# Minibinder variants against ribosomal RNA small subunit methyltransferase D

The target is ribosomal RNA small subunit methyltransferase D from Gammaproteobacteria.

Target sequence: MPKRSFNQVRIIGGVHRGRKLDFPDLPGLRPTGDRVRETLFNWLQPLIPGARCLDLFAGSGALGLEAASRGAREVVMLDSAVAVTRQLEVNRSLLQLDQLEIVRANALEWLAEQRPSRSFDLVFLDPPFADDLLAESCHLLQAQDWLANDARVYLEDDAGRDFPALPENWELLKEKKTGQVRYGLARFSIP

Starting binder: PPPAILGNPELRELYARLLQRAQEAAGEQTRRERREGRKPDPPRNIAAAIRAMNEEFDRRVAQ

Co-folded model of the target and the binder:
Amino acid sequence: MPKRSFNQVRIIGGVHRGRKLDFPDLPGLRPTGDRVRETLFNWLQPLIPGARCLDLFAGSGALGLEAASRGAREVVMLDSAVAVTRQLEVNRSLLQLDQLEIVRANALEWLAEQRPSRSFDLVFLDPPFADDLLAESCHLLQAQDWLANDARVYLEDDAGRDFPALPENWELLKEKKTGQVRYGLARFSIP
Amino acid sequence: PPPAILGNPELRELYARLLQRAQEAAGEQTRRERREGRKPDPPRNIAAAIRAMNEEFDRRVAQ
């Protein structure tokens, strides 16, 4: 079937299932595909209700908005682009997602410079293609105490690259490749 | 801030049950609005039901 919608992402499950939400038409800004999101959220299904979530590279909002729809209690969504955060604010207002906090920031600077008042149960790392941001993101998440015990960290990267070595106390639980995407889920445990 | 619940299976299960009830209540409110000839507002009804559910969850956890 030909694609009829440009710059839209669909919520797959939860209380807002079926809603289509706009996101800006920017170079390299593409949502995580439906198949990858369906697989990811099947992995996370029992863990999302009540969770505190961080979407470090929010983009279209495909991951953070899905988590909110599936019952995450708090979702913090970062993006450095004003067009992205502006549209996320519109989408928050449209669905009255009081649990969303939208932050315009550089993810690595934010992780290094802020101090958590609350740790996260679930973190999505879906950085843009251009840089290898996964290793430093994982390092800062642990070094700056952003992660709750038993937290899950989602990692997404180009299929042509291996994931970086994970920090101590992280265990890779799942890893898959589909098309041009490699994705996985890690667990963090406090020793 | 709400309590961290990922590492507590009993709290996760409780929250999930309360969330399901909130979704049902929001659906009921939307159907009532239609029966009364009012314009339904599902996002508002969901948000209100979740707010009430979070208050109930916090009350039970504080016991």
């Amino acid at each position: 079937m030909p694609k009829r919608s440009f710059n839209q992402v669909r919520i797959i499950g939860g209380v807002h299932r079926g809603r289509k939400l706009d996101f800006p038409d920017l170079p390299g800004l593409r949502p995580t595909g439906d198949r990858v999101r369906e697989t990811l959220f099947n992995w996370l299904q029992p863990l999302i209700p009540g969770a505190r979530c961080l979407d470090l590279f929010a983009g279209s909002g495909a991951l953070g908005l899905e988590a909110a729809s599936r019952g995450a209690r708090e979702v913090v969504m970062l993006d450095s682009a004003v067009a992205v955060t502006r549209q996320l604010e519109v989408n928050r207002s449209l669905l009255q997602l009081d649990q969303l906090e939208i932050v315009r920031a550089n993810a690595l600077e934010w992780l290094a410079e802020q101090r958590p008042s609350r740790s996260f149960d679930l973190v999505f790392l879906d950085p843009p293609f251009a840089d290898d941001l996964l290793a430093e993101s994982c390092h800062l998440l642990q070094a700056q105490d952003w992660l709750a015990n038993d937290a899950r960290v989602y990692l997404e990267d180009d299929a042509g690259r291996d994931f970086p070595a994970l920090p101590e106390n992280w265990e890779l639980l799942k890893e898959k490749k589909t098309g041009q995407v490699r994705y996985g889920l890690a667990r963090f445990s406090i020793p | 801030p709400p309590p961290a619940i990922l590492g507590n299976p009993e709290l996760r299960e409780l929250y999930a049950r309360l969330l399901q009830r909130a979704q049902e209540a929001a659906g009921e409110q939307t159907r009532r609005e239609r029966r009364e000839g009012r314009k339904p507002d599902p996002p508002r009804n969901i948000a209100a039901a979740i707010r009430a559910m979070n208050e109930e969850f916090d009350r039970r956890v504080a016991q």

All structures and binding effects here are computed, not measured.

## Helix 1

The binder with L19R is predicted to be a far weaker hit than the parent sequence, here the starting design. L19, in helix 1, only grazes the target's R70 and G71, and the variant has no reliable pose. A positive charge beside R70 may be unwelcome, though no modelled contact confirms this.

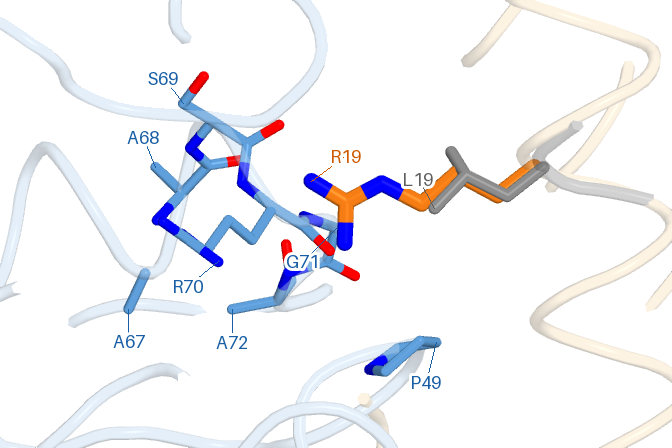
L19R laid onto the parent's pose near target P49, R70 and G71, with the old side chain gray, the new one orange and target residues blue. The close-ups each come from a single predicted structure, whose polar contacts are dashed; the text goes by what most predictions agree on, which may be fewer bonds.

Swap in A16L and the design ends up a much weaker predicted binder. A16 in helix 1 rests against the target's P49, and with leucine the binder cannot be placed confidently. A methyl group may be about all that fits against this proline ring.

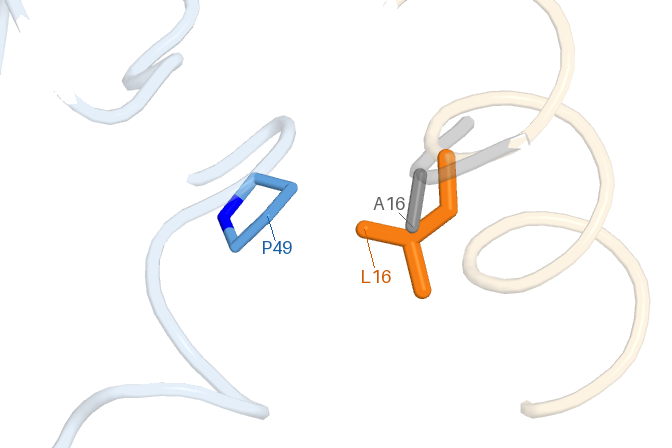
A16L beside target P49.

Introducing L19I sharply decreases predicted affinity. The light touch on target R70 and G71 gives way to an uncertain pose. Isoleucine keeps leucine's size and hydrophobicity while branching closer to the backbone, and the contacts do not explain so large a loss.

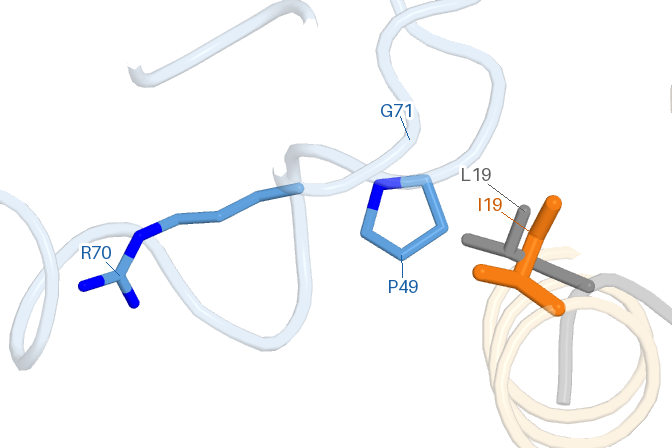
L19I with target P49, R70 and G71.

## Helix 2 and the contacts opposite it

Once I5L+R12W+A47Y is introduced, the modelled binding becomes far weaker. In the parent, loop residue I5 lies on target G50, R12 in helix 1 lies on L47, and A47 in helix 2 brushes Q96. No dependable pose remains. Two new aromatic rings could crowd the interface, but the three effects cannot be separated.

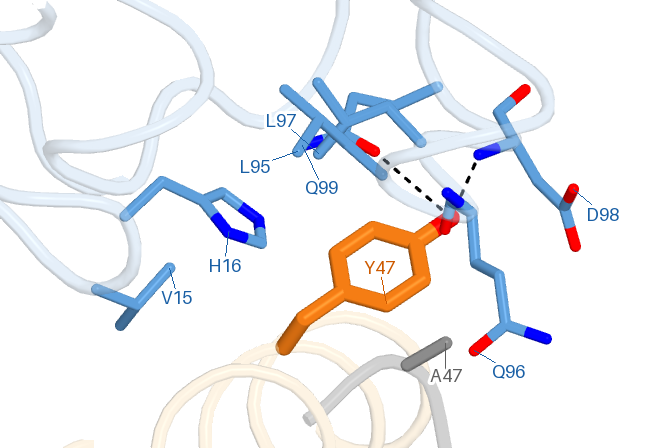
A47Y with target V15, H16 and L95 through Q99.

The binder with P43N is a far weaker predicted hit than the parent sequence. P43 in helix 2 sits against the target's L95, whereas the variant finds no convincing placement. Flexible, polar asparagine plausibly loses both the nonpolar contact and the backbone restraint that proline supplies.

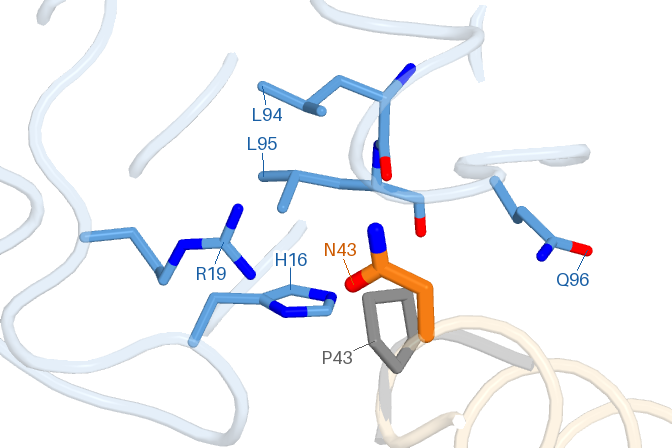
P43N laid onto the parent's pose near target L94, L95 and Q96.

Swap in P3N+Y15F+P43L and the predicted binding ends up much weaker, again without a trustworthy pose. Loop residue P3 skims target R52 and R73, Y15 in helix 1 covers P49, G50 and R73, and P43 meets L95. The variant gives up two prolines and a hydroxyl, and any of these losses could matter.

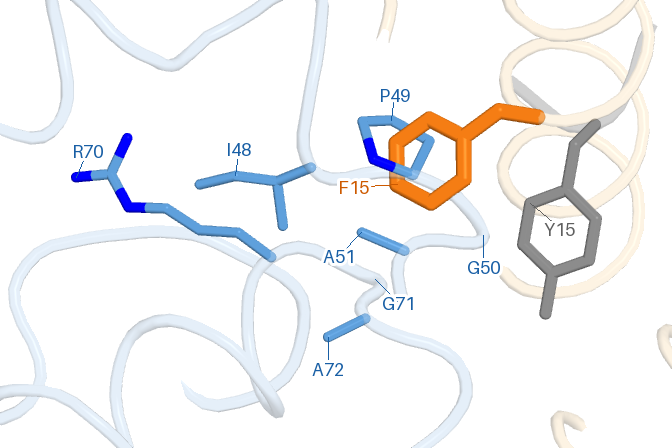
Y15F laid onto the parent's pose near target P49, G50, R70 and G71.

## The N-terminal loop

Introducing L6S increases predicted affinity. L6 lies against the target's L47, D121 and A151, while serine concentrates on D121 and forms a hydrogen bond with it. Binder P1 also gains a contact with target R118. A small hydroxyl probably suits the aspartate's carboxylate better than a hydrocarbon does. This variant becomes the parent sequence.

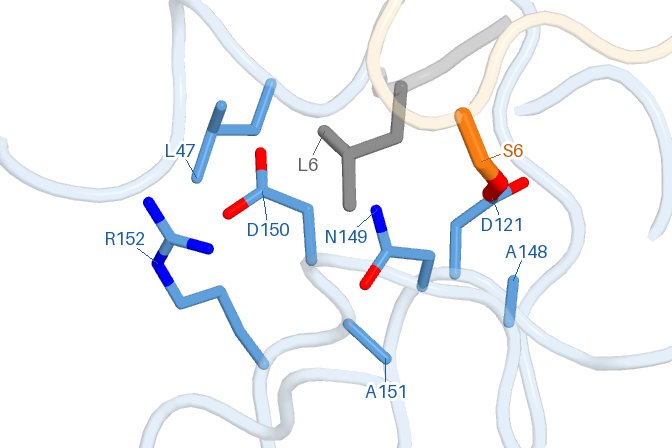
L6S with target L47, D121, D150 and A151.

Once I5L is introduced, the binder is expected to be neither tighter nor weaker. Both side chains rest on the target's G50, which suggests that this contact needs nonpolar bulk more than a particular branching pattern. The parent keeps I5.

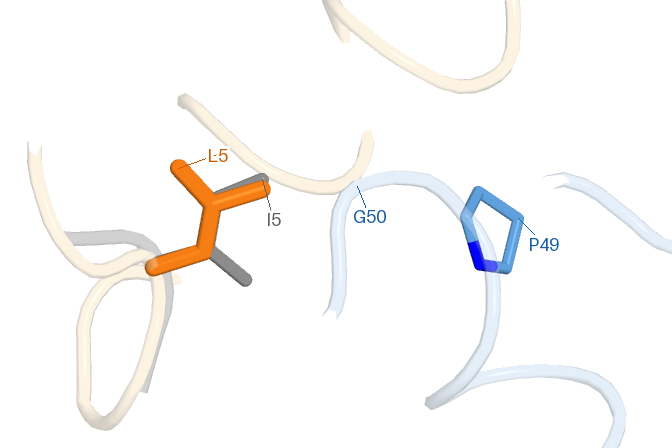
I5L beside target P49 and G50.

## The target's V15 and D121 patches

The binder with L19I+Q23Y+P42R is predicted to be a stronger hit than the parent sequence. In helix 1, position 19 now sits on target G71 as either leucine or isoleucine, and tyrosine takes over glutamine's contact with V15. In helix 2, P42 has no stable partner, but arginine reaches the backbone of target V15 and makes a hydrogen bond.

That bond and an aromatic ring against valine are plausible sources of the gain, though neither is tested alone. L19I fares very badly by itself in the starting design, so its effect appears to depend on context. All three replacements join the parent sequence.

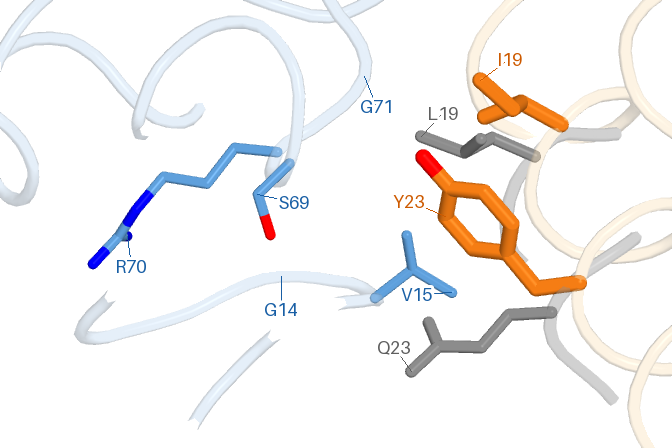
Q23Y and L19I with target V15, R70 and G71.

Swap in A4P and the design is predicted to bind about as well as the parent sequence. A4, in the N-terminal loop, scarcely reaches target D121, whereas proline settles against A148. The new contact brings no evident benefit, and A4 stays.

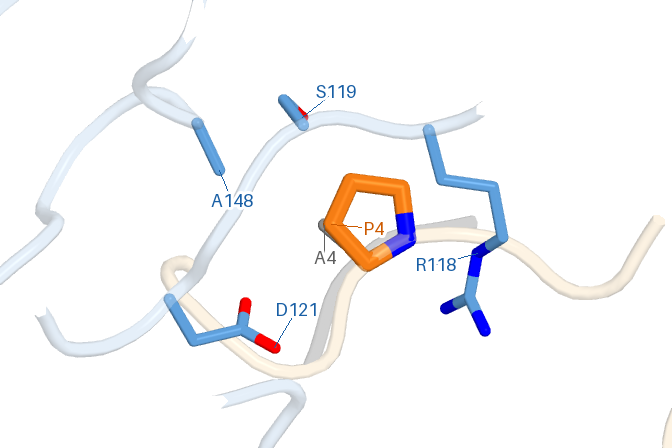
A4P with target D121 and A148.

Introducing S6A+N8R+Y23L greatly decreases predicted affinity, and the pose shifts. In the parent, S6 hydrogen-bonds to target D121 through both backbone and side chain and also touches D150. Alanine only grazes P191. Position 23 moves from target V15 to E113, while loop position 8 has no lasting partner either way. Losing the serine hydroxyl may release the loop, although Y23L could also contribute.

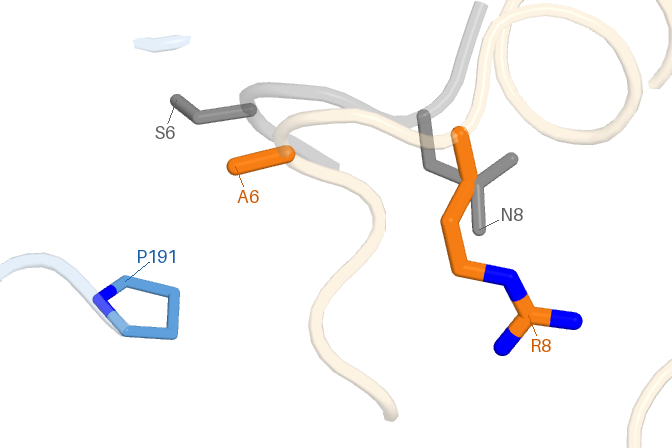
S6A and N8R near target P191, with the old binder laid onto the new pose.

Once I19Y+R42E+F57Y is introduced, the binder becomes weaker in the prediction. Y19 extends the contact with target G71 to V15 and R70 and hydrogen-bonds to the backbone of S69. Binder I5 also gains packing on A51 and D121, and position 57 in helix 2 still just brushes R73.

E42, however, loses the bond to the target's V15 backbone and only skims target R19. Glutamate cannot donate a hydrogen bond as arginine does, which may outweigh the added contacts.

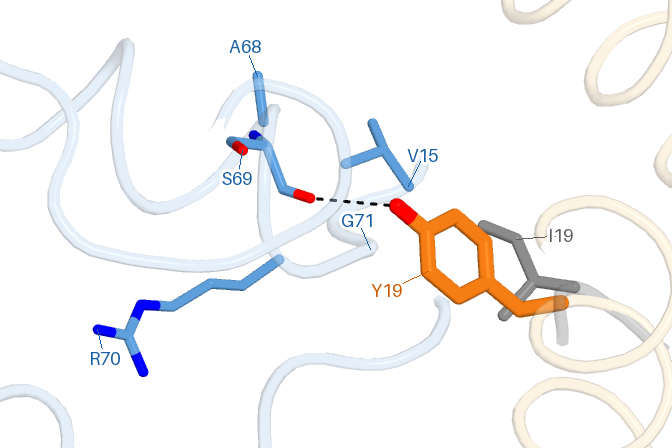
I19Y with target V15, S69, R70 and G71.

## The target's P49 and R73 surface

The binder with A4L+A16Y+I46M is a far weaker predicted hit than the parent sequence. Position 4 stays marginal to target D121, and position 16 stays on P49. In helix 2, I46 contacts both target V15 and H16, but methionine retains only V15. That loss may matter, as may the bulk at position 16, where leucine alone is already poorly tolerated.

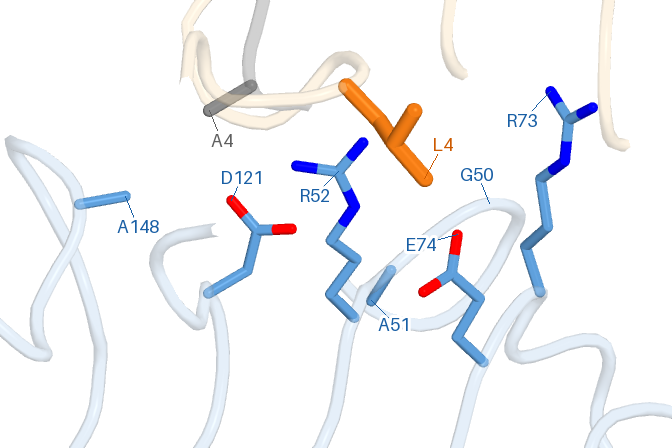
A4L with target R52, D121 and A148.

Swap in A16R+N54H+D58Y and the design ends up a much weaker predicted binder, in a different pose. The parent holds target R73 with a hydrogen bond from N54 and a salt bridge from D58, both in helix 2. H54 instead lies on target P46, while Y58 and R16 have no consistent partners. Removing the charge that complements R73 is a likely cost, confounded by another large residue at position 16.

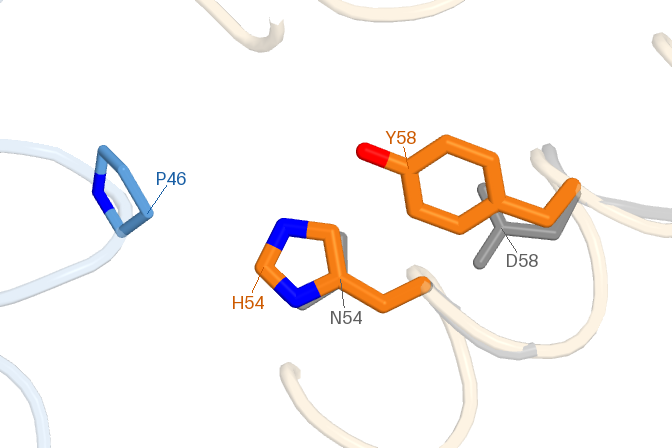
N54H and D58Y near target P46, with the old binder laid onto the new pose.

Introducing A4V+A16T+Y23H decreases predicted affinity. V4 loses alanine's faint contact with target D121, while T16 remains on P49 and H23 on V15. The contacts change too little to explain the result. Threonine is a poorer helix former than alanine, and histidine offers valine a smaller, more polar ring than tyrosine.

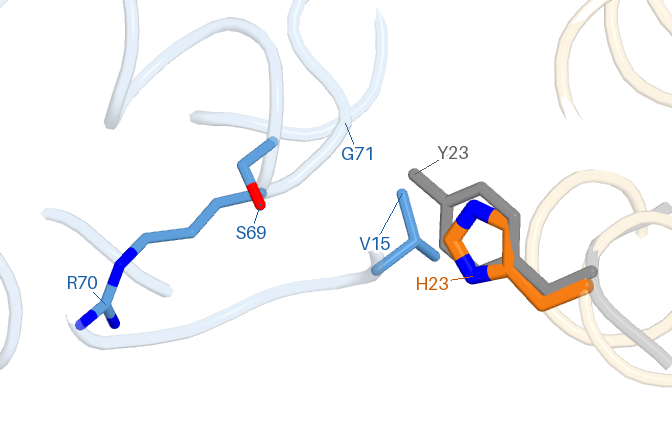
Y23H with target V15, R70 and G71.

## The binder's loops and neighboring positions

Once I5F+R12K+R44Q is introduced, the binder becomes far weaker in the prediction and adopts another pose. The parent's I5 rests on target G50 and makes a backbone hydrogen bond to D121, whereas F5 merely grazes Q87 and V90. K12 loses arginine's packing on L47, and Q44 in helix 2 loses a light touch on Q96. Phenylalanine may be too large for a site that accepts leucine, but no single cause is isolated.

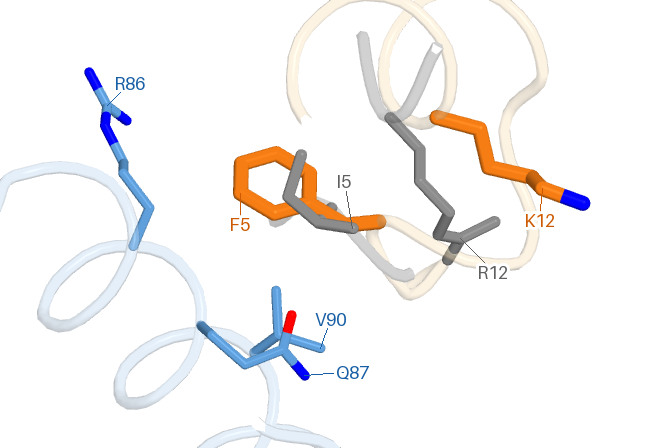
I5F and R12K near target R86, Q87 and V90, with the old binder laid onto the new pose.

The binder with D41I is predicted to be a far weaker hit than the parent sequence and has no reliable pose. D41, in the loop before helix 2, hardly reaches target Q96, so direct contact does not account for this. Aspartate often stabilizes the start of a helix, and it may help position binder R42 and P43.

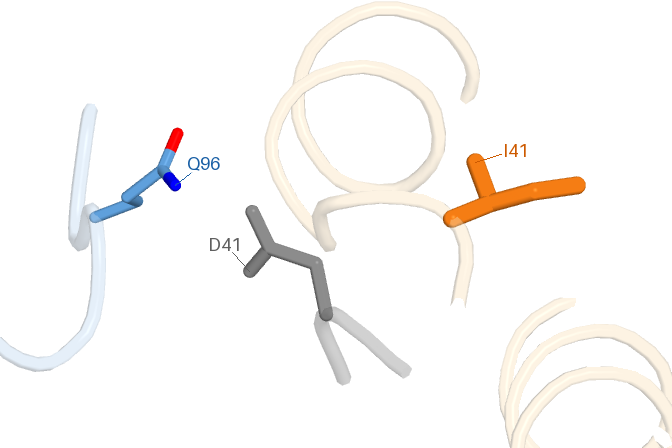
D41I laid onto the parent's pose beside target Q96.

Swap in S6Y and the design ends up a weaker predicted binder. Tyrosine still lies against target D121 but loses both hydrogen bonds to it, along with the D150 contact. Its hydroxyl is probably too far from the backbone to stand in for serine's, so S6 stays.

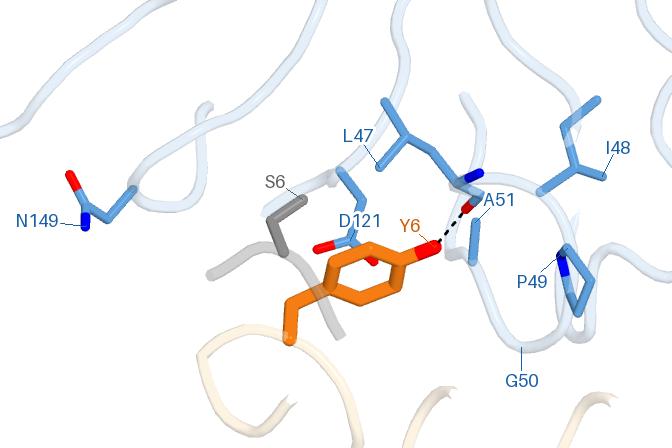
S6Y with target L47, D121 and N149.

## What the target wants from a binder

The best design carries L6S+L19I+Q23Y+P42R. It is predicted to bind far better than the starting design, with a confidently modelled interface.

Final binder: PPPAISGNPELRELYARLIQRAYEAAGEQTRRERREGRKPDRPRNIAAAIRAMNEEFDRRVAQ

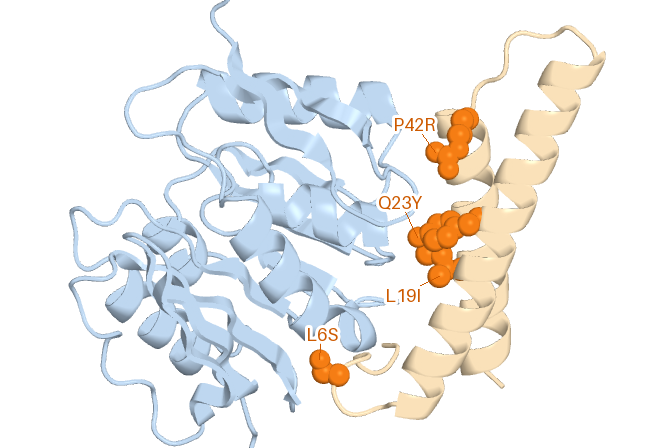
The final complex, with the target pale blue, the binder pale orange and side chains that differ from the start as orange spheres.

In the N-terminal loop, the predictions favor a small hydrogen-bond donor facing target D121: serine at position 6 does better than leucine or tyrosine. Beside it, position 5 accepts isoleucine or leucine against target G50.

Along helix 1, they favor compact A16 against target P49, flanked by R12 on L47 and Y15 over P49, G50 and R73. I19 on target G71, aromatic Y23 on V15 and the donor R42 at V15's backbone are supported as a set.

On helix 2, the favored design places nonpolar P43 against target L95 and I46 against V15 and H16. Polar N54 and acidic D58 hold target R73, and basic R51 pairs with D98. R51 is untested, and I46, N54 and D58 are varied only in combinations.

The predictions argue against enlarging A16, putting arginine at position 19, or replacing P43 or D41, despite the latter's slight contact. Extra packing also appears to be a poor trade for the hydrogen bonds to target D121 and V15.